Q: The target is the 5' nucleotidase, deoxy (pyrimidine), cytosolic type C protein (NT5C) from Planctomycetota, possibly one domain of it. Target sequence: MNPLAPLDAESQRFGLLVDMDGVLVDFVTAALRLHDRMDVGENWPAGTWDFPTVLGISDREFWHPIHEAGAEFWASLTSYPWCDELLSLIADSGDWSILTSPSHDPYCSAGKISWLQQRFGRGFRNFLVGPPKWLCARPDQLLIDDNDSNVRNFRARGGQAILFPQPWNENHALTIDRISYVREQLEQARAIG
The binder is a 63-residue minibinder, and it is the first running best. Starting sequence: MDDDDVDLDDPEALAEHFTPNELSQFRYQYGGYDDDDDDDDDEDRRRRRRAMESYMRAFLRFR

Backbone model:
């Protein structure tokens, strides 16, 4: 599959903006493993994004060891089992770029870019880094993101968006069918637009 | 105007206007956990705080 191939000539094309953490790369499992709290992953509190509170520790206790691990923590994240299938679906739907919000630590950004280069090659430049994601919102732009607020704000500013099902967001009941859900949402966006 | 009235230094106001998930996102993006760190330049800390507040007020404007 050519990931840049267009949809058929009769369909309306969107530019797609794809999140990294929680959509393509498994940040949460890596963070839980680093904190020796893999037990939490089995019974995640539905819809809860506040990861430090889920672990019962402070923000500093949660984030400091991650940032001490440096760019390598981010660069070595494992892709989700659905990553290749999802990217193929996205590429069939339109031209796509990464849109990711790193922490304020510059090594987070460096690690994320390193991950992208390892996965897509050193010539890969189709990425945007930083908040606020809503600056990219336009009627022909579609965001795929696992954060409820990012999705809501992108829509409020005129963009299209899909909330990628994960235990920590409002679509937590859809995680067994997440790729089918994304496909249905992409088809719906084309029919409306 | 109404978003300028929210006291972003008041924990009760934050809880009234933002969800726990939103507050967690702000802390991740802007380093809220660093506010009590020992060797940050005061001006750098104030710049991060101002950036975070601007982001939070944009959140309120477009709900």
């Amino acid at each position: 599959m050519n990931p840049l191939a267009p949809l058929d000539a009769e369909s309306q094309r969107f530019g797609l903006l794809v999140d990294m953490d929680g959509v393509l790369v498994d940040f949460v499992t890596a963070a839980l493993r680093l904190h020796d709290r893999m037990d939490v992953g089995e019974n995640w509190p539905a819809g809860t994004w506040d990861f430090p509170t889920v672990l019962g520790i402070s923000d500093r206790e949660f984030w400091h060891p991650i940032h001490e691990a440096g760019a390598e923590f981010w660069a070595s994240l494992t892709s989700y089992p659905w990553c290749d299938e999802l990217l193929s679906l996205i590429a069939d739907s339109g031209d796509w770029s990464i849109l990711t919000s790193p922490s304020h630590d510059p090594y987070c950004s460096a690690g994320k870019i390193s991950w992208l280069q390892q996965r897509f090659g050193r010539g890969f430049r189709n990425f945007l880094v930083g908040p606020p994601k809503w600056l990219c919102a336009r009627p022909d732009q579609l965001l795929i993101d696992d954060n409820d607020s990012n999705v809501r704000n992108f829509r409020a500013r005129g963009g299209q968006a899909i909330l990628f099902p994960q235990p920590w967001n409002e679509n937590h009941a859809l995680t067994i069918d997440r790729i089918s859900y994304v496909r249905e949402q992409l088809e719906q966006a084309r029919a409306i637009g | 105007m109404d978003d300028d009235d929210v006291d972003l230094d008041d924990p009760e106001a934050l809880a009234e206007h933002f969800t726990p998930n939103e507050l967690s996102q702000f802390r991740y993006q802007y380093g809220g956990y660093d506010d009590d760190d020992d060797d940050d330049d005061d001006e750098d800390r104030r710049r991060r705080r101002r950036a975070m507040e601007s982001y939070m007020r944009a959140f309120l404007r477009f709900r």
Every structure and outcome discussed here is computed by a structure prediction model; binding was never measured. Take D37Y first. Asp37 sits in the loop after the binder's second helix and forms a salt bridge with the target's Arg60. Will the target be bound less tightly after this mutation?

A: No, about equally tightly, by prediction, so the running best stays. Tyr37 gives up the salt bridge and only grazes the target's His104. Presumably that one charge pair, at the edge of a loop, contributes little by itself.

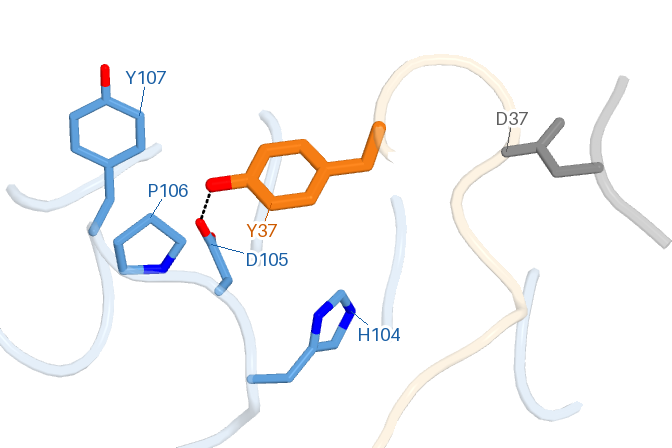
D37Y with the old side chain in gray, the new one in orange and the target's residues in blue, including His104 and Tyr107. Dashes in these pictures mark polar contacts in a single prediction; the description keeps to bonds found in a majority of the models.

Q: Next, R27Y + F62Y. In helix 2, Arg27 forms salt bridges with the target's Asp50 and Asp59 and packs against Asp59. In helix 3, Phe62 packs against the target's Arg157. Does this pair give the target a stronger partner than the running best?

A: No, a weaker one is predicted, and the running best stays. The model settles on no reliable pose, so the new contacts can't be read. A likely factor is that tyrosine has no positive charge to offer two aspartates, but the two mutations can't be separated.

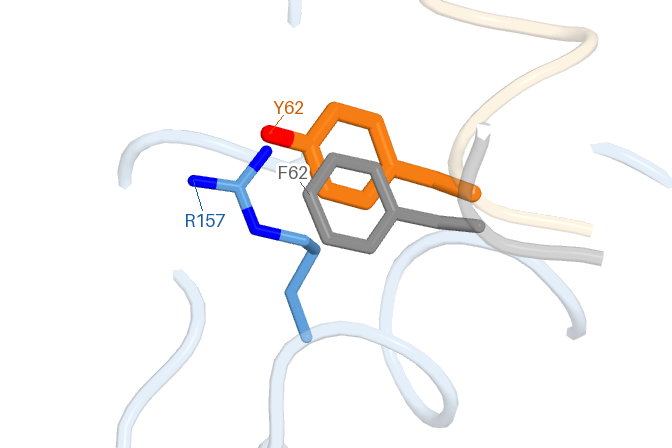
F62Y beside the target's Arg157.

Q: Now P20L + Q29D, both in helix 2. Pro20 lightly touches the target's Asp50. Gln29 packs against Pro131, and its backbone hydrogen-bonds with the backbone of His104. What is your best estimate: does the pair strengthen, weaken or preserve binding?

A: It weakens it badly, by this estimate, and is not kept. The predicted pose is again unreliable. Aspartate probably suits position 29 poorly, since it puts a charge where the neighbor is a nonpolar proline, though P20L may share the blame.

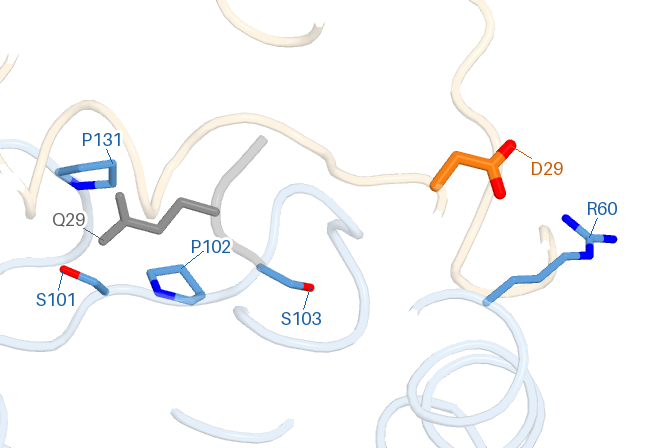
Q29D, laid onto the earlier design's pose, near the target's Ser101, Pro102 and Pro131.

Q: E22S is a single mutation. Glu22, in helix 2, forms a salt bridge with the target's Arg152 and a hydrogen bond with Ser149. Is the target bound less tightly with serine there?

A: Yes, far less tightly, the model predicts, so glutamate stays. No dependable pose emerges. Serine is short and uncharged, so it can't replace the salt bridge to Arg152, which probably accounts for much of the loss.

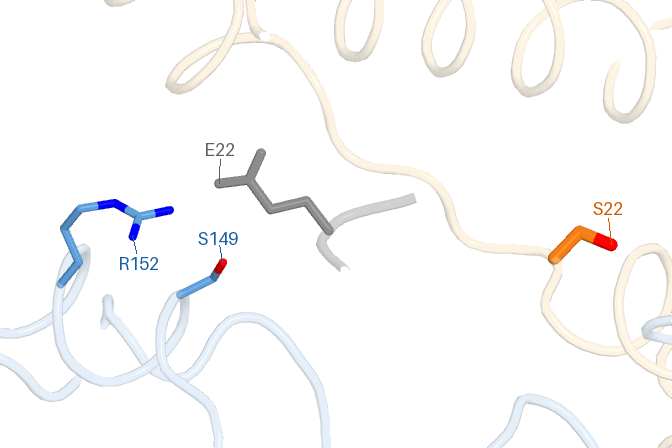
E22S, laid onto the earlier design's pose, near the target's Ser149 and Arg152.

Q: Consider Q29L + D40I. Gln29 has the contacts already described, with Pro131 and the backbone of His104. Asp40, in the loop, has no steady contact with the target. Is this design a stronger partner than the running best?

A: Yes, a stronger one is predicted, and it becomes the running best. Leu29 packs against the target's Ser101 and Pro131 and keeps the backbone hydrogen bond to His104. Asn21 now packs against Thr48, while Glu22 loses its hydrogen bond to Ser149. A nonpolar side chain plausibly suits Pro131 better. Ile40 still touches nothing steadily, but its share is untested.

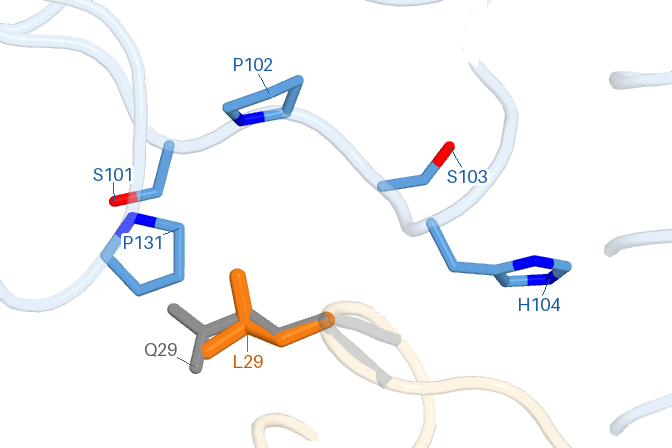
Q29L near the target's Ser101, His104 and Pro131.

Q: On that new running best, try Y33M + D37N, both in the loop. Tyr33 packs against the target's Asp59, Arg60 and Trp63 and hydrogen-bonds to His104. Asp37 pairs with Arg60 and packs against His64. Does binding get stronger, get weaker or hold?

A: It gets weaker, by this estimate, and the running best stays. Neither new residue keeps a steady contact, and Asn21 loses its packing on Thr48 and its hydrogen bond to the backbone of Asp50. Methionine lacks tyrosine's ring and hydroxyl, and asparagine lacks the charge; either could be responsible.

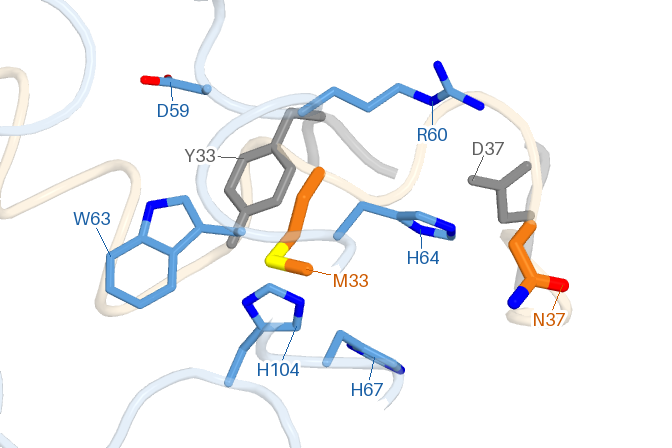
Y33M + D37N near the target's Asp59, Arg60, Trp63 and His104.

Q: F62L returns to helix 3, where Phe62 packs against the target's Arg157. Will the target be bound less tightly?

A: No, more tightly, by prediction, and F62L is carried forward. Leu62 packs against Trp134, Asn153 and Ala156 as well as Arg157. The smaller nonpolar side chain apparently fits this surface better, and here nothing else changed.

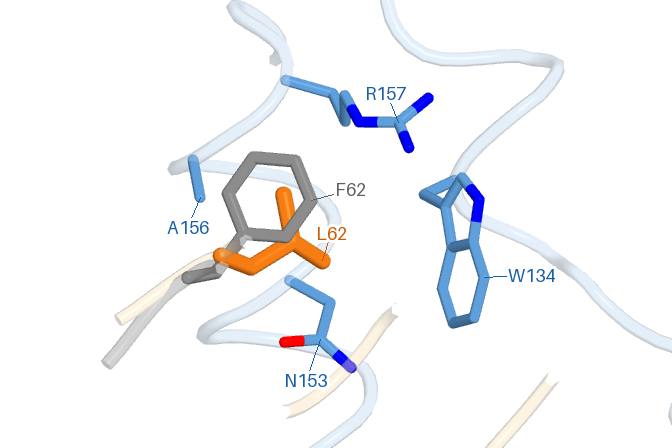
F62L near the target's Trp134, Asn153, Ala156 and Arg157.

Q: Then Y28D + G31T. Tyr28, in helix 2, packs against the target's Trp63, Pro102 and Ser103, and its side chain hydrogen-bonds to the backbone of Ser101 and Ser103. Gly31, in the loop, only brushes His104. Is this a stronger partner than the running best?

A: No, a much weaker one is predicted, and it is dropped. The model finds no pose it trusts. Aspartate has no ring to lay against Trp63 and Pro102, a probable cause, though G31T can't be excluded.

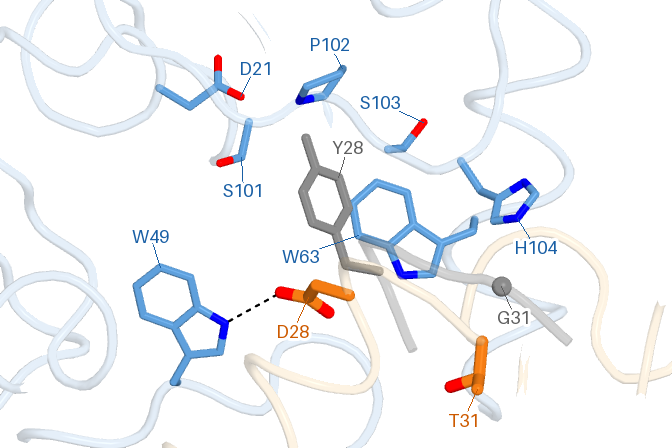
Y28D + G31T near the target's Trp63, Pro102, Ser103 and His104.

Q: R46Q lies in helix 3, where Arg46 makes no steady contact with the target. Your best estimate?

A: Binding is preserved, by this estimate, and the running best stays as it is. Gln46 makes no steady contact either, which fits a position that faces away from the interface.

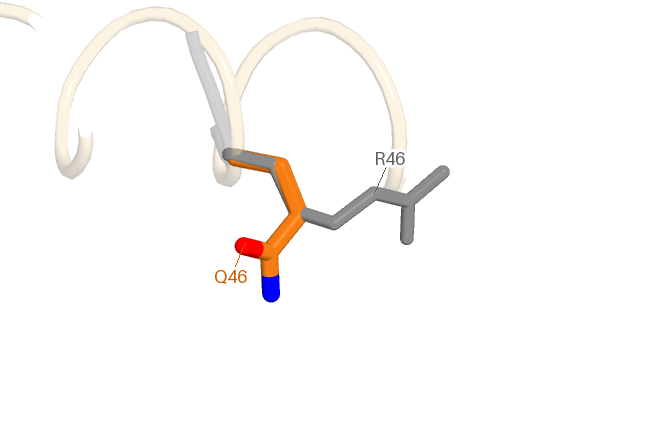
R46Q, with no target residue close enough to be drawn.

Q: Q25M + Y28F changes two helix 2 residues. Gln25 hydrogen-bonds to the target's Asn150; Tyr28 has the packing and backbone hydrogen bonds given earlier. Does the target end up bound less tightly?

A: Yes, less tightly, the model predicts, so neither is kept. Phe28 retains the packing on Trp63, Pro102 and Ser103 but loses both hydrogen bonds, and Met25 merely grazes its neighbors. Glu22 regains its hydrogen bond to Ser149 and Tyr33 packs on His67, while Asp37 loses its salt bridge. The missing polar groups at 25 and 28 are a reasonable explanation, in unknown proportion.

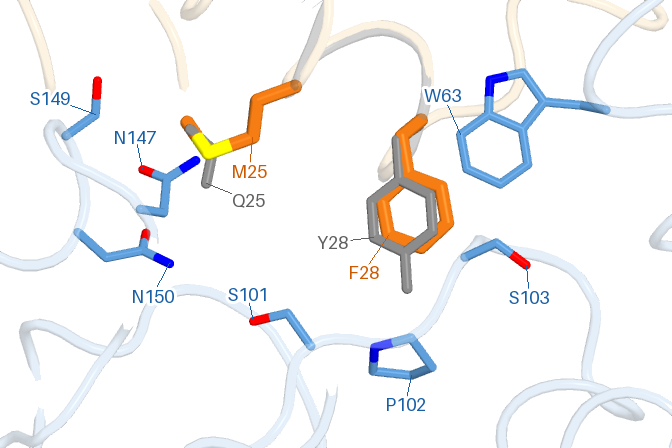
Y28F + Q25M near the target's Trp63, Ser101, Ser103 and Asn150.

Q: With Y28V + R63E, the same tyrosine changes again. Arg63, just past helix 3, sits close to the target's Arg152, a like charge. Does this design make a stronger partner?

A: No, a far weaker one is expected, and the running best stays. Glu63 does form a salt bridge with Arg152. But Val28 packs only on Trp63 and Ser103, though its backbone bonds to His104. Asn21 loses Thr48, and Leu29 and Tyr33 lose their hydrogen bonds to His104. The new charge pair evidently doesn't make up for the rest, perhaps because valine has neither ring nor hydroxyl.

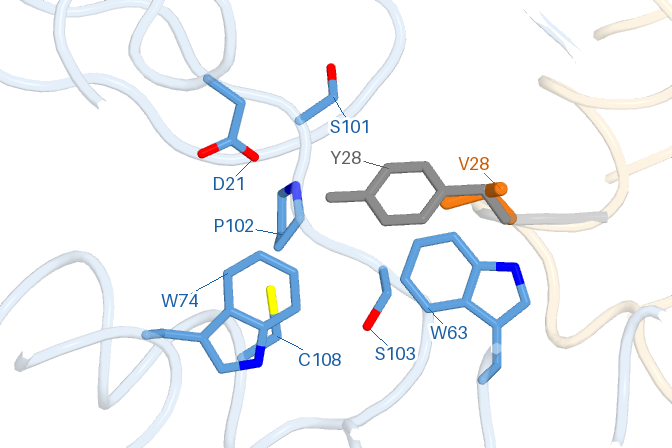
Y28V near the target's Trp63, Ser101, Pro102 and Ser103.

Q: E22K + S24Y is also in helix 2. Glu22 now holds only its salt bridge with the target's Arg152, and Ser24 packs against and hydrogen-bonds to Asp50. Stronger, weaker or unchanged?

A: Much weaker, by this estimate, and rejected. No reliable pose is predicted. Lysine would bring a positive charge toward Arg152, a likely source of repulsion; what the bulkier Tyr24 adds can't be told apart.

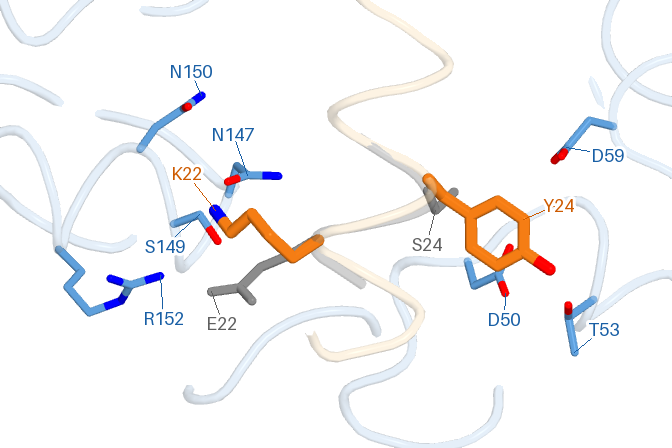
S24Y + E22K, laid onto the earlier design's pose, near the target's Asp50, Ser149 and Arg152.

Q: E22M + R27Y alters both charged residues, Glu22 with its salt bridge to Arg152 and Arg27 with its salt bridges to Asp50 and Asp59. Is the target held less tightly?

A: Yes, far less tightly, by prediction, and the running best stays. Met22 barely reaches Ser149 and Arg152. Tyr27 packs on Asp59 and Trp63, but Tyr33 loses its packing on those same two residues, and Ser24 loses its hydrogen bond to Asp50. Both mutations remove a charge that the target's surface answers, the probable reason.

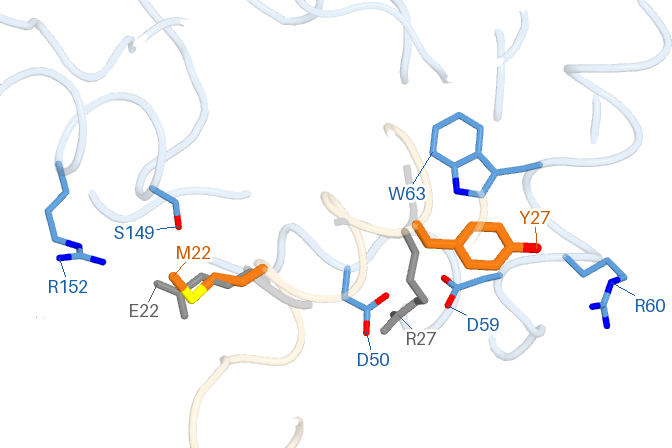
R27Y + E22M near the target's Asp50, Asp59, Trp63 and Arg152.

Q: Y30M stands alone. Tyr30, near the end of helix 2, lightly touches the target's His104 and Pro131. Does methionine give a stronger partner?

A: No, a far weaker one is predicted, and tyrosine stays. Met30 still touches His104 lightly, while Tyr33 loses its hydrogen bond to His104 and Asp37 its salt bridge with Arg60. These changes don't clearly explain so large a drop.

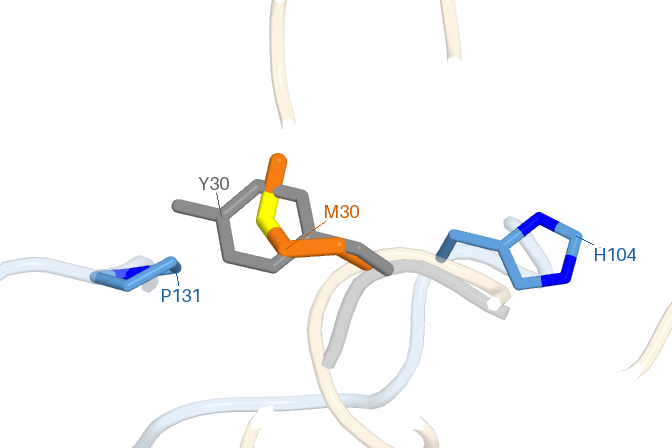
Y30M near the target's His104 and Pro131.

Q: Y28Q + A58R pairs the familiar Tyr28 with Ala58, a helix 3 residue that packs against the target's Trp134. What is the best estimate here?

A: Binding is roughly preserved, by this estimate, so the running best doesn't change. Gln28 packs on Trp63 and hydrogen-bonds to Trp49; Arg58 only skims Trp134 and its neighbors. Arg48 gains packing on His104, while Asn21, Tyr33 and Asp37 each lose a polar contact. The contacts don't show why this balances out.

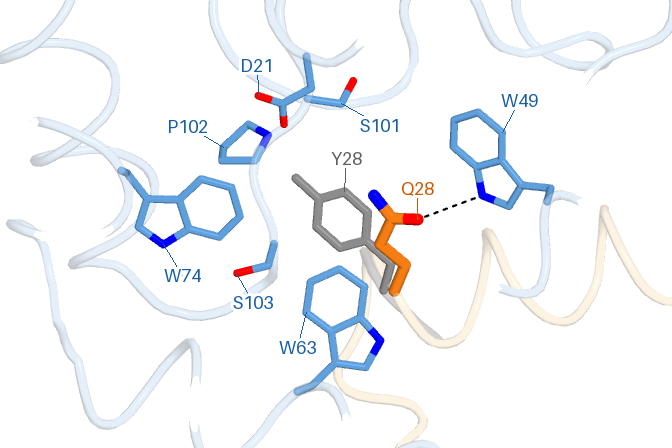
Y28Q near the target's Trp49, Trp63, Pro102 and Ser103.

Q: G32V + F59M: Gly32, in the loop, has no steady contact, and Phe59, in helix 3, packs against the target's Ser149. Will binding be less tight?

A: No, tighter, the model predicts, and this design becomes the running best. Met59 packs on Trp134 and Asn153, Glu22 packs on Ser149, and Asp35 hydrogen-bonds to Ser58. Against that, Asp34 comes near the like-charged Asp59, and Tyr33 loses its bond to His104. Methionine's flexible, nonpolar chain may suit Trp134, but G32V, which still touches nothing steadily, was never tested apart.

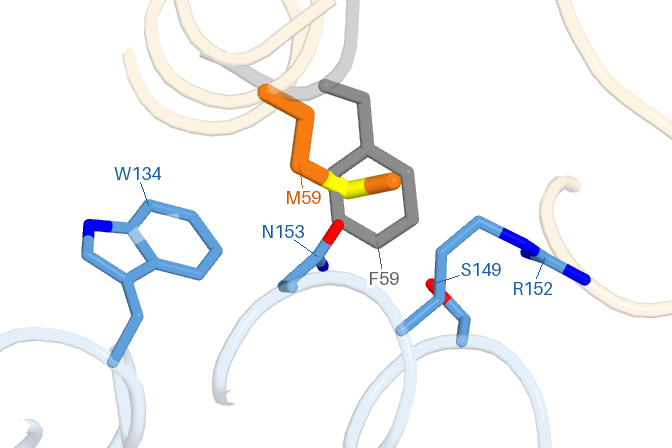
F59M near the target's Trp134, Ser149 and Asn153.

Q: Which design is best overall?

A: The one just described, with Q29L, D40I, F62L, G32V and F59M. It is predicted to be far better than the start, with a confident interface. Its sequence: MDDDDVDLDDPEALAEHFTPNELSQFRYLYGVYDDDDDDIDDEDRRRRRRAMESYMRAMLRLR

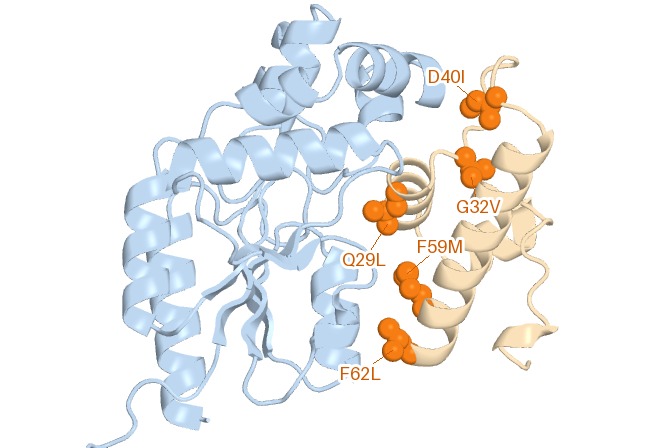
The whole complex, target in pale blue and binder in pale orange, with the side chains that differ from the start as orange spheres.

Q: What does this target want from a binder?

A: The predictions favor a helix 2 that matches the target's charges. Position 22 wants a negative side chain for Arg152: serine alone is costly, and lysine and methionine fail in pairs. Position 27 wants a positive one for Asp50 and Asp59, though tyrosine was tried there only in company. Position 28 favors tyrosine, with a ring for Trp63 and Pro102 and a hydroxyl for the nearby backbone; glutamine held level in one pair, so this is a preference. Position 29 favors leucine over aspartate beside Pro131, again judged from pairs.

In the loop, Tyr33 seems worth keeping for Asp59, Arg60 and Trp63. On helix 3, nonpolar side chains suit the surface around Trp134: leucine at 62 is the clearest case, methionine at 59 a less certain one. Keep Tyr30, even though its contacts don't say why. Avoid stripping or reversing the charge at 22, or putting aspartate at 28 or 29. Position 46 looks free to vary.